# Antibody edits at the acidic surface of a Natrinema cupin

An arginine, flanked by a glutamate and a proline, stood out in an otherwise largely acidic loop of the target, a cupin from Natrinema. The binder was an antibody Fv. All structures and effects described here were computed, and no binding measurement contributed.

Target: MRYSVVDPGDLERVDERPCDLRRLSDAAGMENVAINRFDAEPGEQLPLAYHSHETQEEVFVVLSGTLHVETPDEEFTVPQGSLFAVEPGAPQRAYNPDDADDSVSVIAVGAPAVDGDAVPYEPEE

Starting binder: VH: QVQLVQSGAEVKKPGSSVKVSCKASGGLRSMPIASWVRQAPGQGLEWMGGIIIVSKKANYAQKFQGRVTITADESSAYMELSSLRSEDTAVYYCATLIDTDTGYTVYYWGQGTLVTVSS VL: DIQMTQSPSTLSASVGDRVTITCRASQNIYKYVAWYQQKPGKAPNLLIYKASNLQTGVPSRFSGSGSGTEFTLTISSLQPDDLATYYCQQINKRYTFGQGTKVEVK

The two are predicted to dock like this:
């Protein structure tokens, strides 16, 4: 098939994730980009752990709610309709804080689509 | 990088329980998911279940539902198997994976813990 | 749970031979399969993750392929150090293993 439509609602939630993850690019059979839908309730985080990628650029596009991103240097808030870009080697942890009013919905895009690229980050105390 | 160290071998009687622990050298953060896999003598690998460290949510293989409990505290992950039978004699491994934003895994394995169930 | 059916159960081969091991999933698991090597008395070692990615430190004679329900591990030229039991594992959900393939010297 040359074309496809992937509806996140038609996919099963991925097991063993801290929030609702749906794998869009894999369902579409794409090989060069990783595209995922995340929906995080207040208090949930997107990744399993605070991390950086060695080679992958990563973008978070906020569809609804407000995304918070912890980095070693500062905290970012990313409102609906805005994009947060992460260069290779930059540690981050995207989340929805405990006191948020709403869930946050995000499309995450990673390129190139690489596996085993994540490096855990241990924040300084 | 990550070294997983498990508790020592145990000898148990049928009907009892066993609890095996697993500790990561870099702390529990370097073990975002703790998985438990067993292998009976001369047999294959059998996934028992796992736990997400940040949320403490556990998931279990159908075969072990109701007999296995997987938990974690600040320092370690644990697997407890109840109502032991001789067929539960096996080496029990903890294993972990390293997360990516795209949800993919690289397993590191503990050294294994021999549990012998005999009368 | 997703069943993983591995074939063959035992394989006899000579040093230098091309070895092929197949694993079939009971449902679509996209590319979410890993391959392991295990020698007696040792924990398994990861060879391949997400169907085709070679783990760091694994010799390039190992390769993996497949998607959907059928997956293959290939050793292009068998070496003495490769005599072991090999397992596939689906890493889509509740991470079941294949029953294993023992590779022996002819």
């Amino acid at each position: 098939m040359r074309y496809s439509v992937v509806d996140p609602g038609d996919l099963e939630r991925v097991d063993e994730r801290p929030c609702d993850l749906r794998r869009l690019s894999d369902a579409a059979g794409m090989e060069n980009v990783a595209i995922n839908r995340f929906d995080a309730e207040p208090g949930e985080q997107l990744p399993l752990a605070y991390h950086s990628h060695e080679t992958q650029e990563e973008v978070f596009v906020v569809l609804s709610g407000t995304l918070h991103v912890e980095t070693p240097d500062e905290e970012f808030t990313v409102p609906q309709g805005s994009l947060f870009a992460v260069e290779p080697g930059a540690p981050q942890r995207a989340y929805n804080p405990d006191d948020a009013d709403d869930s946050v919905s995000v499309i995450a895009v990673g390129a190139p689509a690489v596996d085993g690229d994540a490096v855990p980050y241990e924040p300084e105390e | 990088q990550v070294q997983l160290v498990q508790s020592g071998a145990e000898v148990k009687k049928p009907g009892s329980s066993v609890k095996v622990s697993c500790k990561a050298s870099g702390g529990l953060r370097s073990m975002p998911i703790a998985s438990w896999v067993r292998q009976a003598p001369g047999q294959g690998l059998e996934w028992m279940g796992g736990i997400i460290i940040v949320s403490k949510k556990a998931n279990y293989a159908q075969k072990f539902q109701g007999r296995v409990t997987i938990t974690a505290d600040e320092s370690s992950a644990y697997m407890e198997l109840s109502s032991l039978r001789s067929e539960d004699t096996a080496v029990y491994y903890c294993a972990t994976l390293i997360d990516t934003d795209t949800g993919y895994t690289v397993y590191y394995w503990g050294q294994g813990t021999l549990v012998t169930v005999s009368s | 749970d997703i069943q993983m059916t591995q074939s063959p159960s035992t394989l006899s081969a000579s040093v230098g031979d091309r070895v092929t091991i197949t694993c079939r999933a009971s449902q679509n698991i996209y590319k979410y399969v890993a391959w392991y090597q295990q020698k007696p008395g040792k924990a398994p070692n990861l060879l391949i993750y997400k169907a085709s990615n070679l783990q760091t430190g694994v010799p390039s004679r190992f390769s993996g392929s497949g998607s959907g329900t059928e997956f293959t591990l290939t050793i292009s030229s068998l070496q003495p150090d490769d005599l072991a039991t090999y397992y596939c594992q689906q890493i889509n959900k509740r991470y079941t293993f294949g029953q294993g393939t023992k590779v022996e010297v002819k």

Numbering is sequential along each chain. H: and L: mark the binder's heavy and light chains, and unprefixed residues, such as that arginine, R17, belong to the target. Each candidate was made from the best design so far and compared with it.

## CDR-H3 and the patch around L48

In the presence of H:D101S and L:Y49F, predicted binding appeared unaffected, and neither edit was kept. The CDR-H3 aspartate had hydrogen-bonded to H51 and Q92 but sat close to the like-charged E58. Serine instead hydrogen-bonded to E58 and, through its backbone, to N36, and touched F38. The framework phenylalanine still lay against D115 and G116, without tyrosine's bond to the D115 backbone. Losses and gains may have balanced.

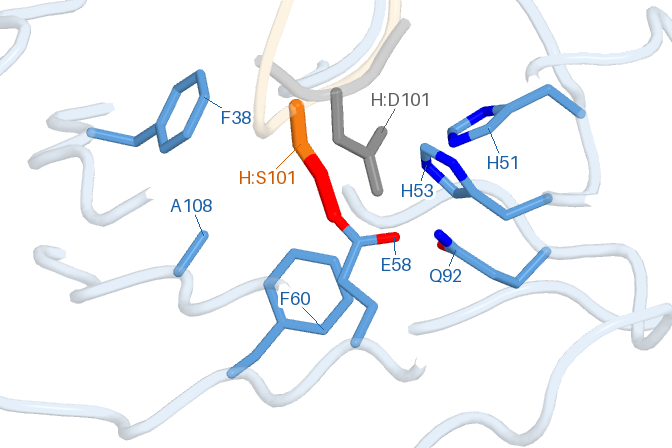
H:D101S near target H51, E58 and Q92, with the old side chain gray, the new one orange and target residues blue. Each close-up shows one of several predicted models, with close polar atoms joined by dashes; the text follows the consensus of the predictions, so the two can differ.

The pair H:P32D and H:Y104V was a probable impairment in the model and was discarded. The CDR-H1 proline had rested on L48 and A49; aspartate kept L48 and bonded to H51, while H:D101 lost its own bond to that histidine. Valine gave up the tyrosine's packing on D115 and only grazed R17. Either a charge beside a nonpolar patch or the missing ring could have been responsible.

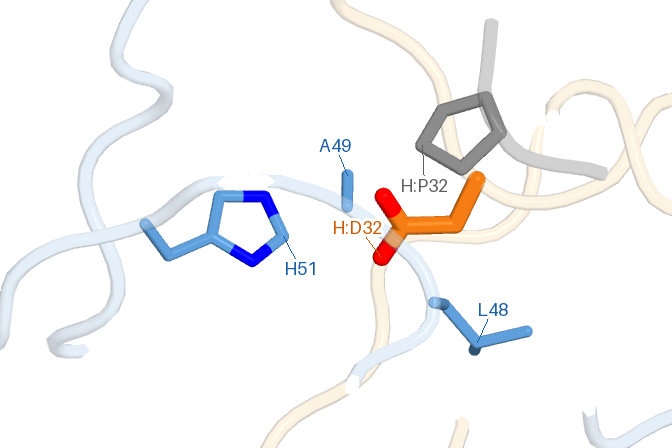
H:P32D beside target L48, A49 and H51.

The binder was next altered by H:D99F and H:D101R. Its predicted grip stayed about as it was, and the edits were dropped. Phenylalanine retained the packing on L48 but lost the aspartate's salt bridge to R17 and its bond to the L48 backbone. The arginine found no stable partner, and the binder shifted on the target. These contacts did not explain the level result.

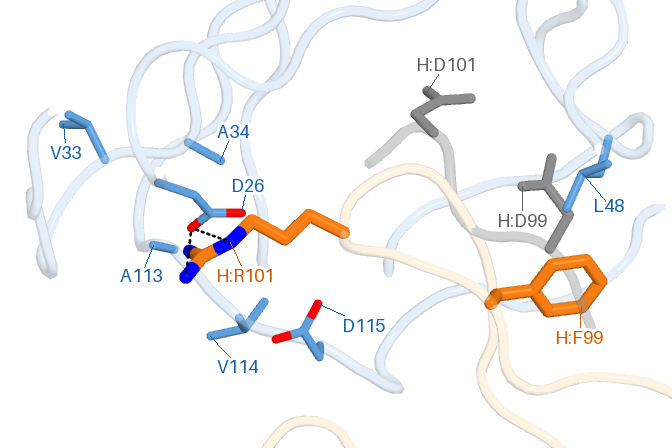
H:D99F and H:D101R with target A34, L48 and D115, the old binder overlaid on the new pose.

## CDR-L1 against R23 and D26

When H:L97R and L:Y32F were applied, binding was expected to persist essentially unchanged, so the starting design stayed. The CDR-H3 leucine had scarcely reached L48; arginine formed a salt bridge with E16 but came near the like-charged R23. Phenylalanine lost the tyrosine's hydrogen bonds to R23 and D26 yet still lay against both. The hydroxyl seemed dispensable, although the new salt bridge could have masked a cost.

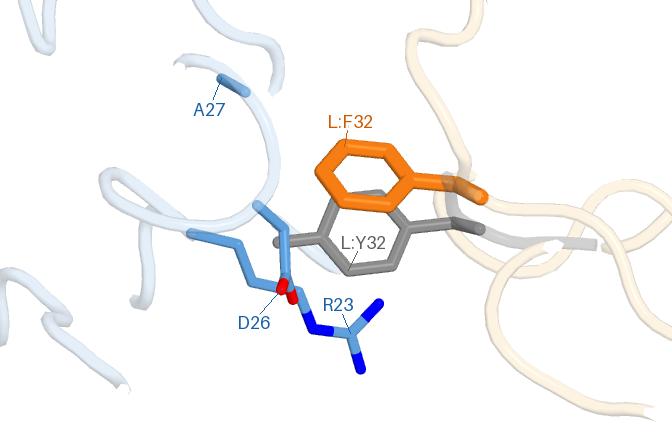
L:Y32F with target R23, D26 and A27, the old binder overlaid on the new pose.

For the candidate carrying L:Y30R and L:Y32N, binding was expected to decrease, and it was set aside. L:Y30 had covered the helical residues D26 and A27, whereas arginine offered a salt bridge to D26. Asparagine only brushed D26 and no longer engaged R23. Charge pairing apparently did not make up for the lost aromatic surface.

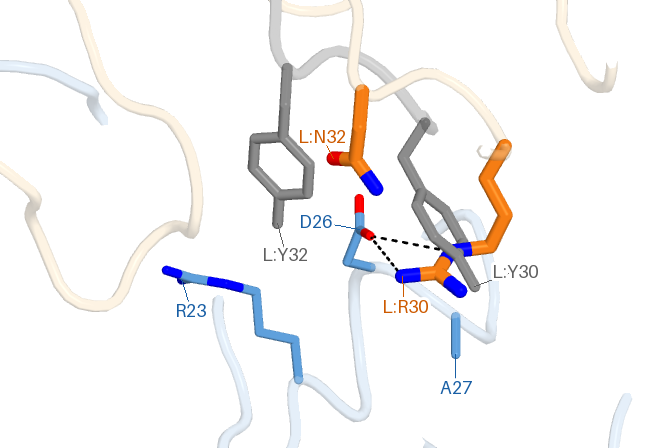
L:Y30R and L:Y32N facing target R23, D26 and A27.

With H:P32H and L:Y32S, predicted affinity fell sharply, and both edits were rejected. The complex could not be modelled reliably, so no new contacts could be assigned. The proline over L48 and A49 and the ring over R23 and D26 had been replaced together, plausibly unsettling both chains.

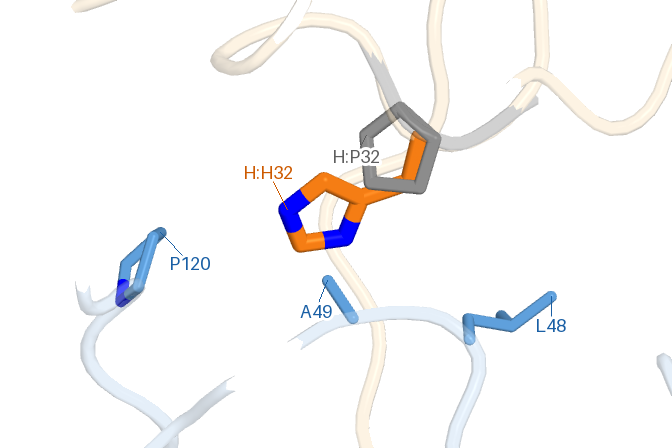
H:P32H near target L48, A49 and P120.

## The loop from E12 to P18

In the presence of H:Y104F and L:Y95L, modelled binding appeared about the same, and the pair was not retained. In CDR-L3, leucine lost the tyrosine's packing and hydrogen bond with E16. Phenylalanine, in place of a tyrosine resting on D115, lay against R23 and bonded through its backbone to D115 and G116, which may have compensated.

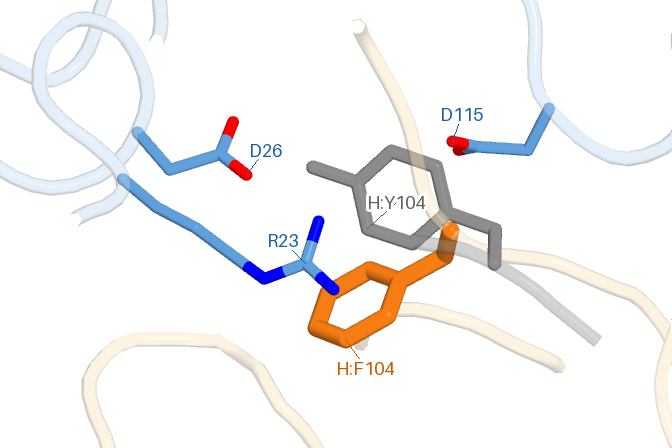
H:Y104F with target R23, D26 and D115.

H:I52K with L:Y95E amounted to a predicted impairment and was not carried forward. The CDR-H2 isoleucine had lain against E16 and R17; lysine contacted R17 and P18 and formed a salt bridge with E44. Glutamate paired with R17 in place of the tyrosine's contact with E16. Elsewhere, H:I33 left L48, H:V54 left P18 and L:K50 lost its salt bridge to D26. The new ion pairs seemed to come at the expense of the surrounding fit.

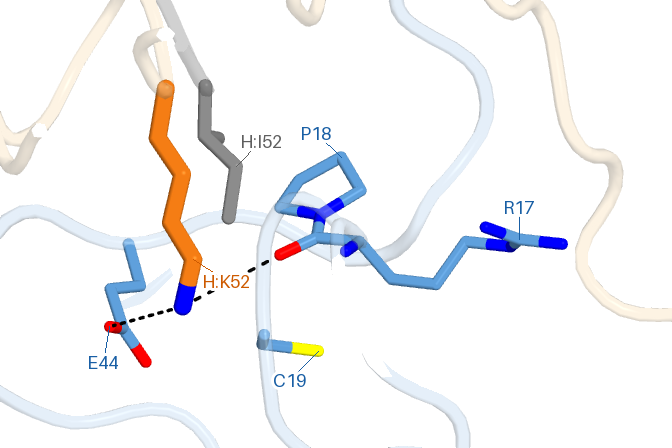
H:I52K with target R17, P18 and E44, the old binder overlaid on the new pose.

The binder was then altered by H:R29K and L:K93Q. Its predicted grip tightened, and this candidate became the best design so far. Lysine in CDR-H1 lost the arginine's contact with P123. Glutamine in CDR-L3 gave up a salt bridge to E12, stayed against D15 and hydrogen-bonded to the R13 backbone. A neutral amide may have suited this mixed-charge stretch, but the two edits were not separated.

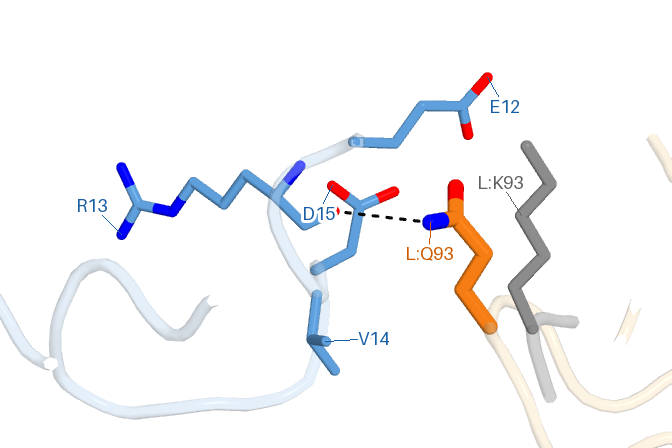
L:K93Q beside target E12, R13, V14 and D15.

When H:P32V and L:R94N were applied, binding was predicted to weaken, and the edits were abandoned. Valine rested on L48 as proline had. L:R94 formed a salt bridge with D15 in the best design so far, whereas asparagine merely skimmed D15 and E16. The lost charge pair was the likelier cause.

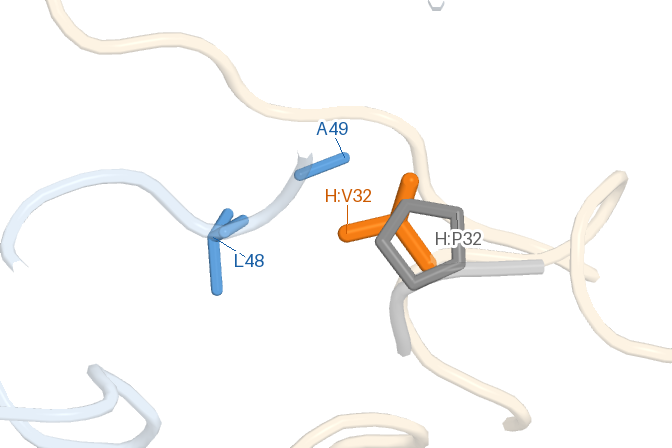
H:P32V beside target L48 and A49.

## The CDR3 loops of both chains

Once H:T102Y and H:V106R were introduced, binding was expected to increase, and both were carried forward. Threonine had bonded to Q56 and touched E58 and G110. The larger tyrosine lay against N36, H53 and E58 and hydrogen-bonded to E58, plausibly filling the space better. Neither valine nor arginine at H:106 held a steady target contact, though added positive charge might have helped against an acidic protein.

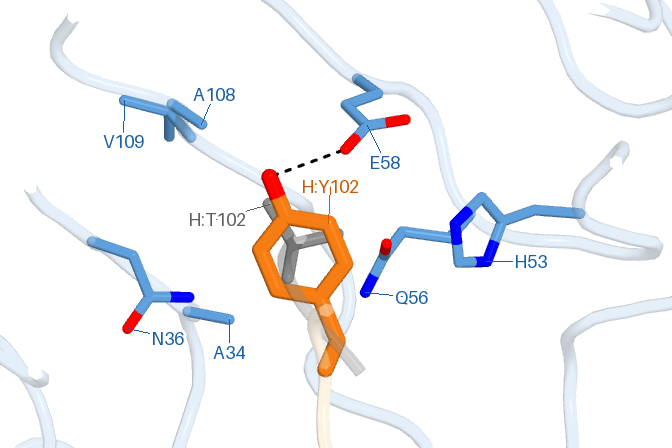
H:T102Y among target N36, H53, Q56 and E58.

For the candidate with L:N92Y and L:Y95R, predicted affinity rose, making it the best design so far. Asparagine had hydrogen-bonded to R23; tyrosine bonded to it through the backbone and also packed against it, a common arrangement for a ring and an arginine. L:R95 replaced packing on E16 with a salt bridge, while H:I33 and H:N59 gained contact with the same loop. Charge complementarity would fit the earlier results with leucine and glutamate at L:95, although each came with a second edit.

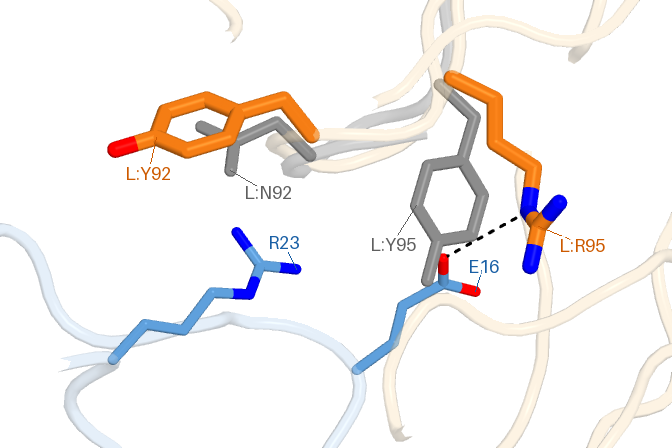
L:N92Y and L:Y95R with target E16 and R23.

## CDR-H1 and the light-chain tyrosines

In the presence of H:L28I and H:P32V, predicted binding appeared unaffected, and neither was adopted. Position H:28 made no lasting target contact with either side chain, valine again preserved the packing on L48, and H:I33 lost touch with E16. This tolerance of valine supported L:R94N as the source of the earlier decline.

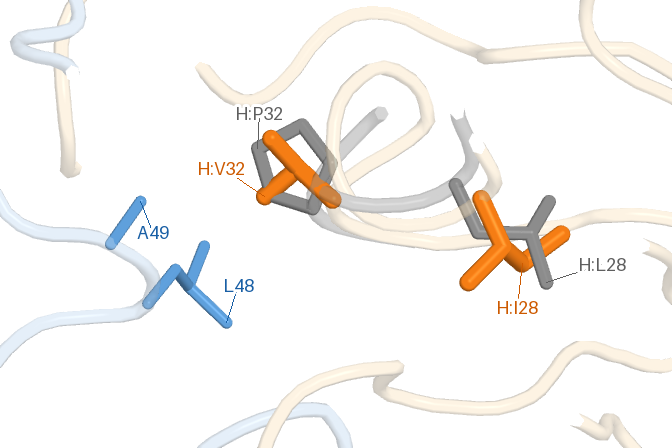
H:L28I and H:P32V with target L48 and A49.

L:Y32L together with L:Y49V produced a severe predicted impairment and was rejected. Leucine still touched R23 but lost the packing and hydrogen bond with D26. Valine stayed on D115, yet L:K50 no longer packed there and L:Y30 came away from D26. New salt bridges from L:K31 to E31 and L:K50 to D26 did not compensate. Since phenylalanine had been tolerated at both positions, ring shape probably mattered at one or both.

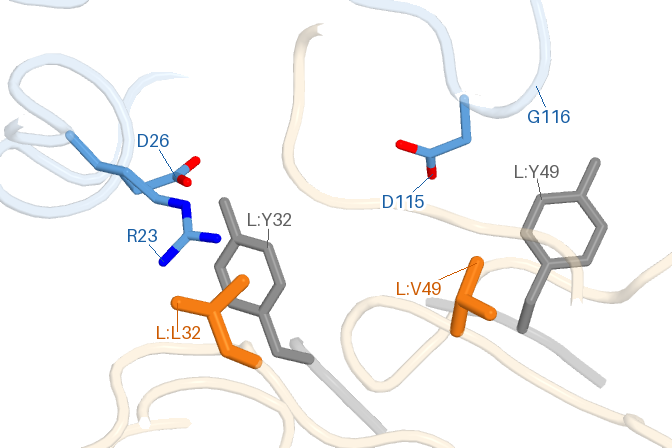
L:Y32L and L:Y49V with target R23, D26, D115 and G116.

## The assembled interface

The best design overall carried H:R29K, H:T102Y, H:V106R, L:N92Y, L:K93Q and L:Y95R. It was predicted to bind far better than the start, with a confidently modelled interface. H:Y102 now lay against A34, V114 and D115, so its exact partners remained uncertain.

Final binder: VH: QVQLVQSGAEVKKPGSSVKVSCKASGGLKSMPIASWVRQAPGQGLEWMGGIIIVSKKANYAQKFQGRVTITADESSAYMELSSLRSEDTAVYYCATLIDTDYGYTRYYWGQGTLVTVSS VL: DIQMTQSPSTLSASVGDRVTITCRASQNIYKYVAWYQQKPGKAPNLLIYKASNLQTGVPSRFSGSGSGTEFTLTISSLQPDDLATYYCQQIYQRRTFGQGTKVEVK

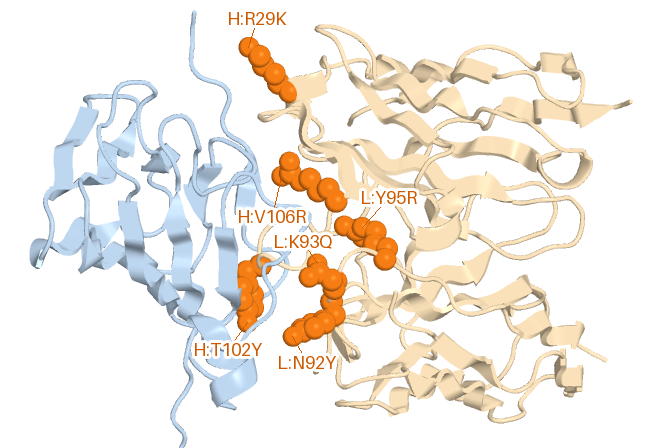
The final complex, with the target pale blue, the binder pale orange and side chains that differ from the start shown as orange spheres.

The predictions favored aromatic cover for R23, D26 and A27 from L:Y30, L:Y32 and L:Y92, and rings at L:49 and H:102 near D115. Along the acidic loop they favored arginines at L:94 and L:95 for D15 and E16, with glutamine at L:93. R17 paired with H:D99 and H:D101, although replacing both was tolerated in the starting design. The L48 patch appeared to suit compact nonpolar proline or valine at H:32, alongside H:I33 and H:Y104.

With the caveat that edits always came in pairs, the predictions argued against nonaromatic residues at L:32, aspartate or histidine at H:32, removing the charge at L:94, and trading established packing for extra salt bridges.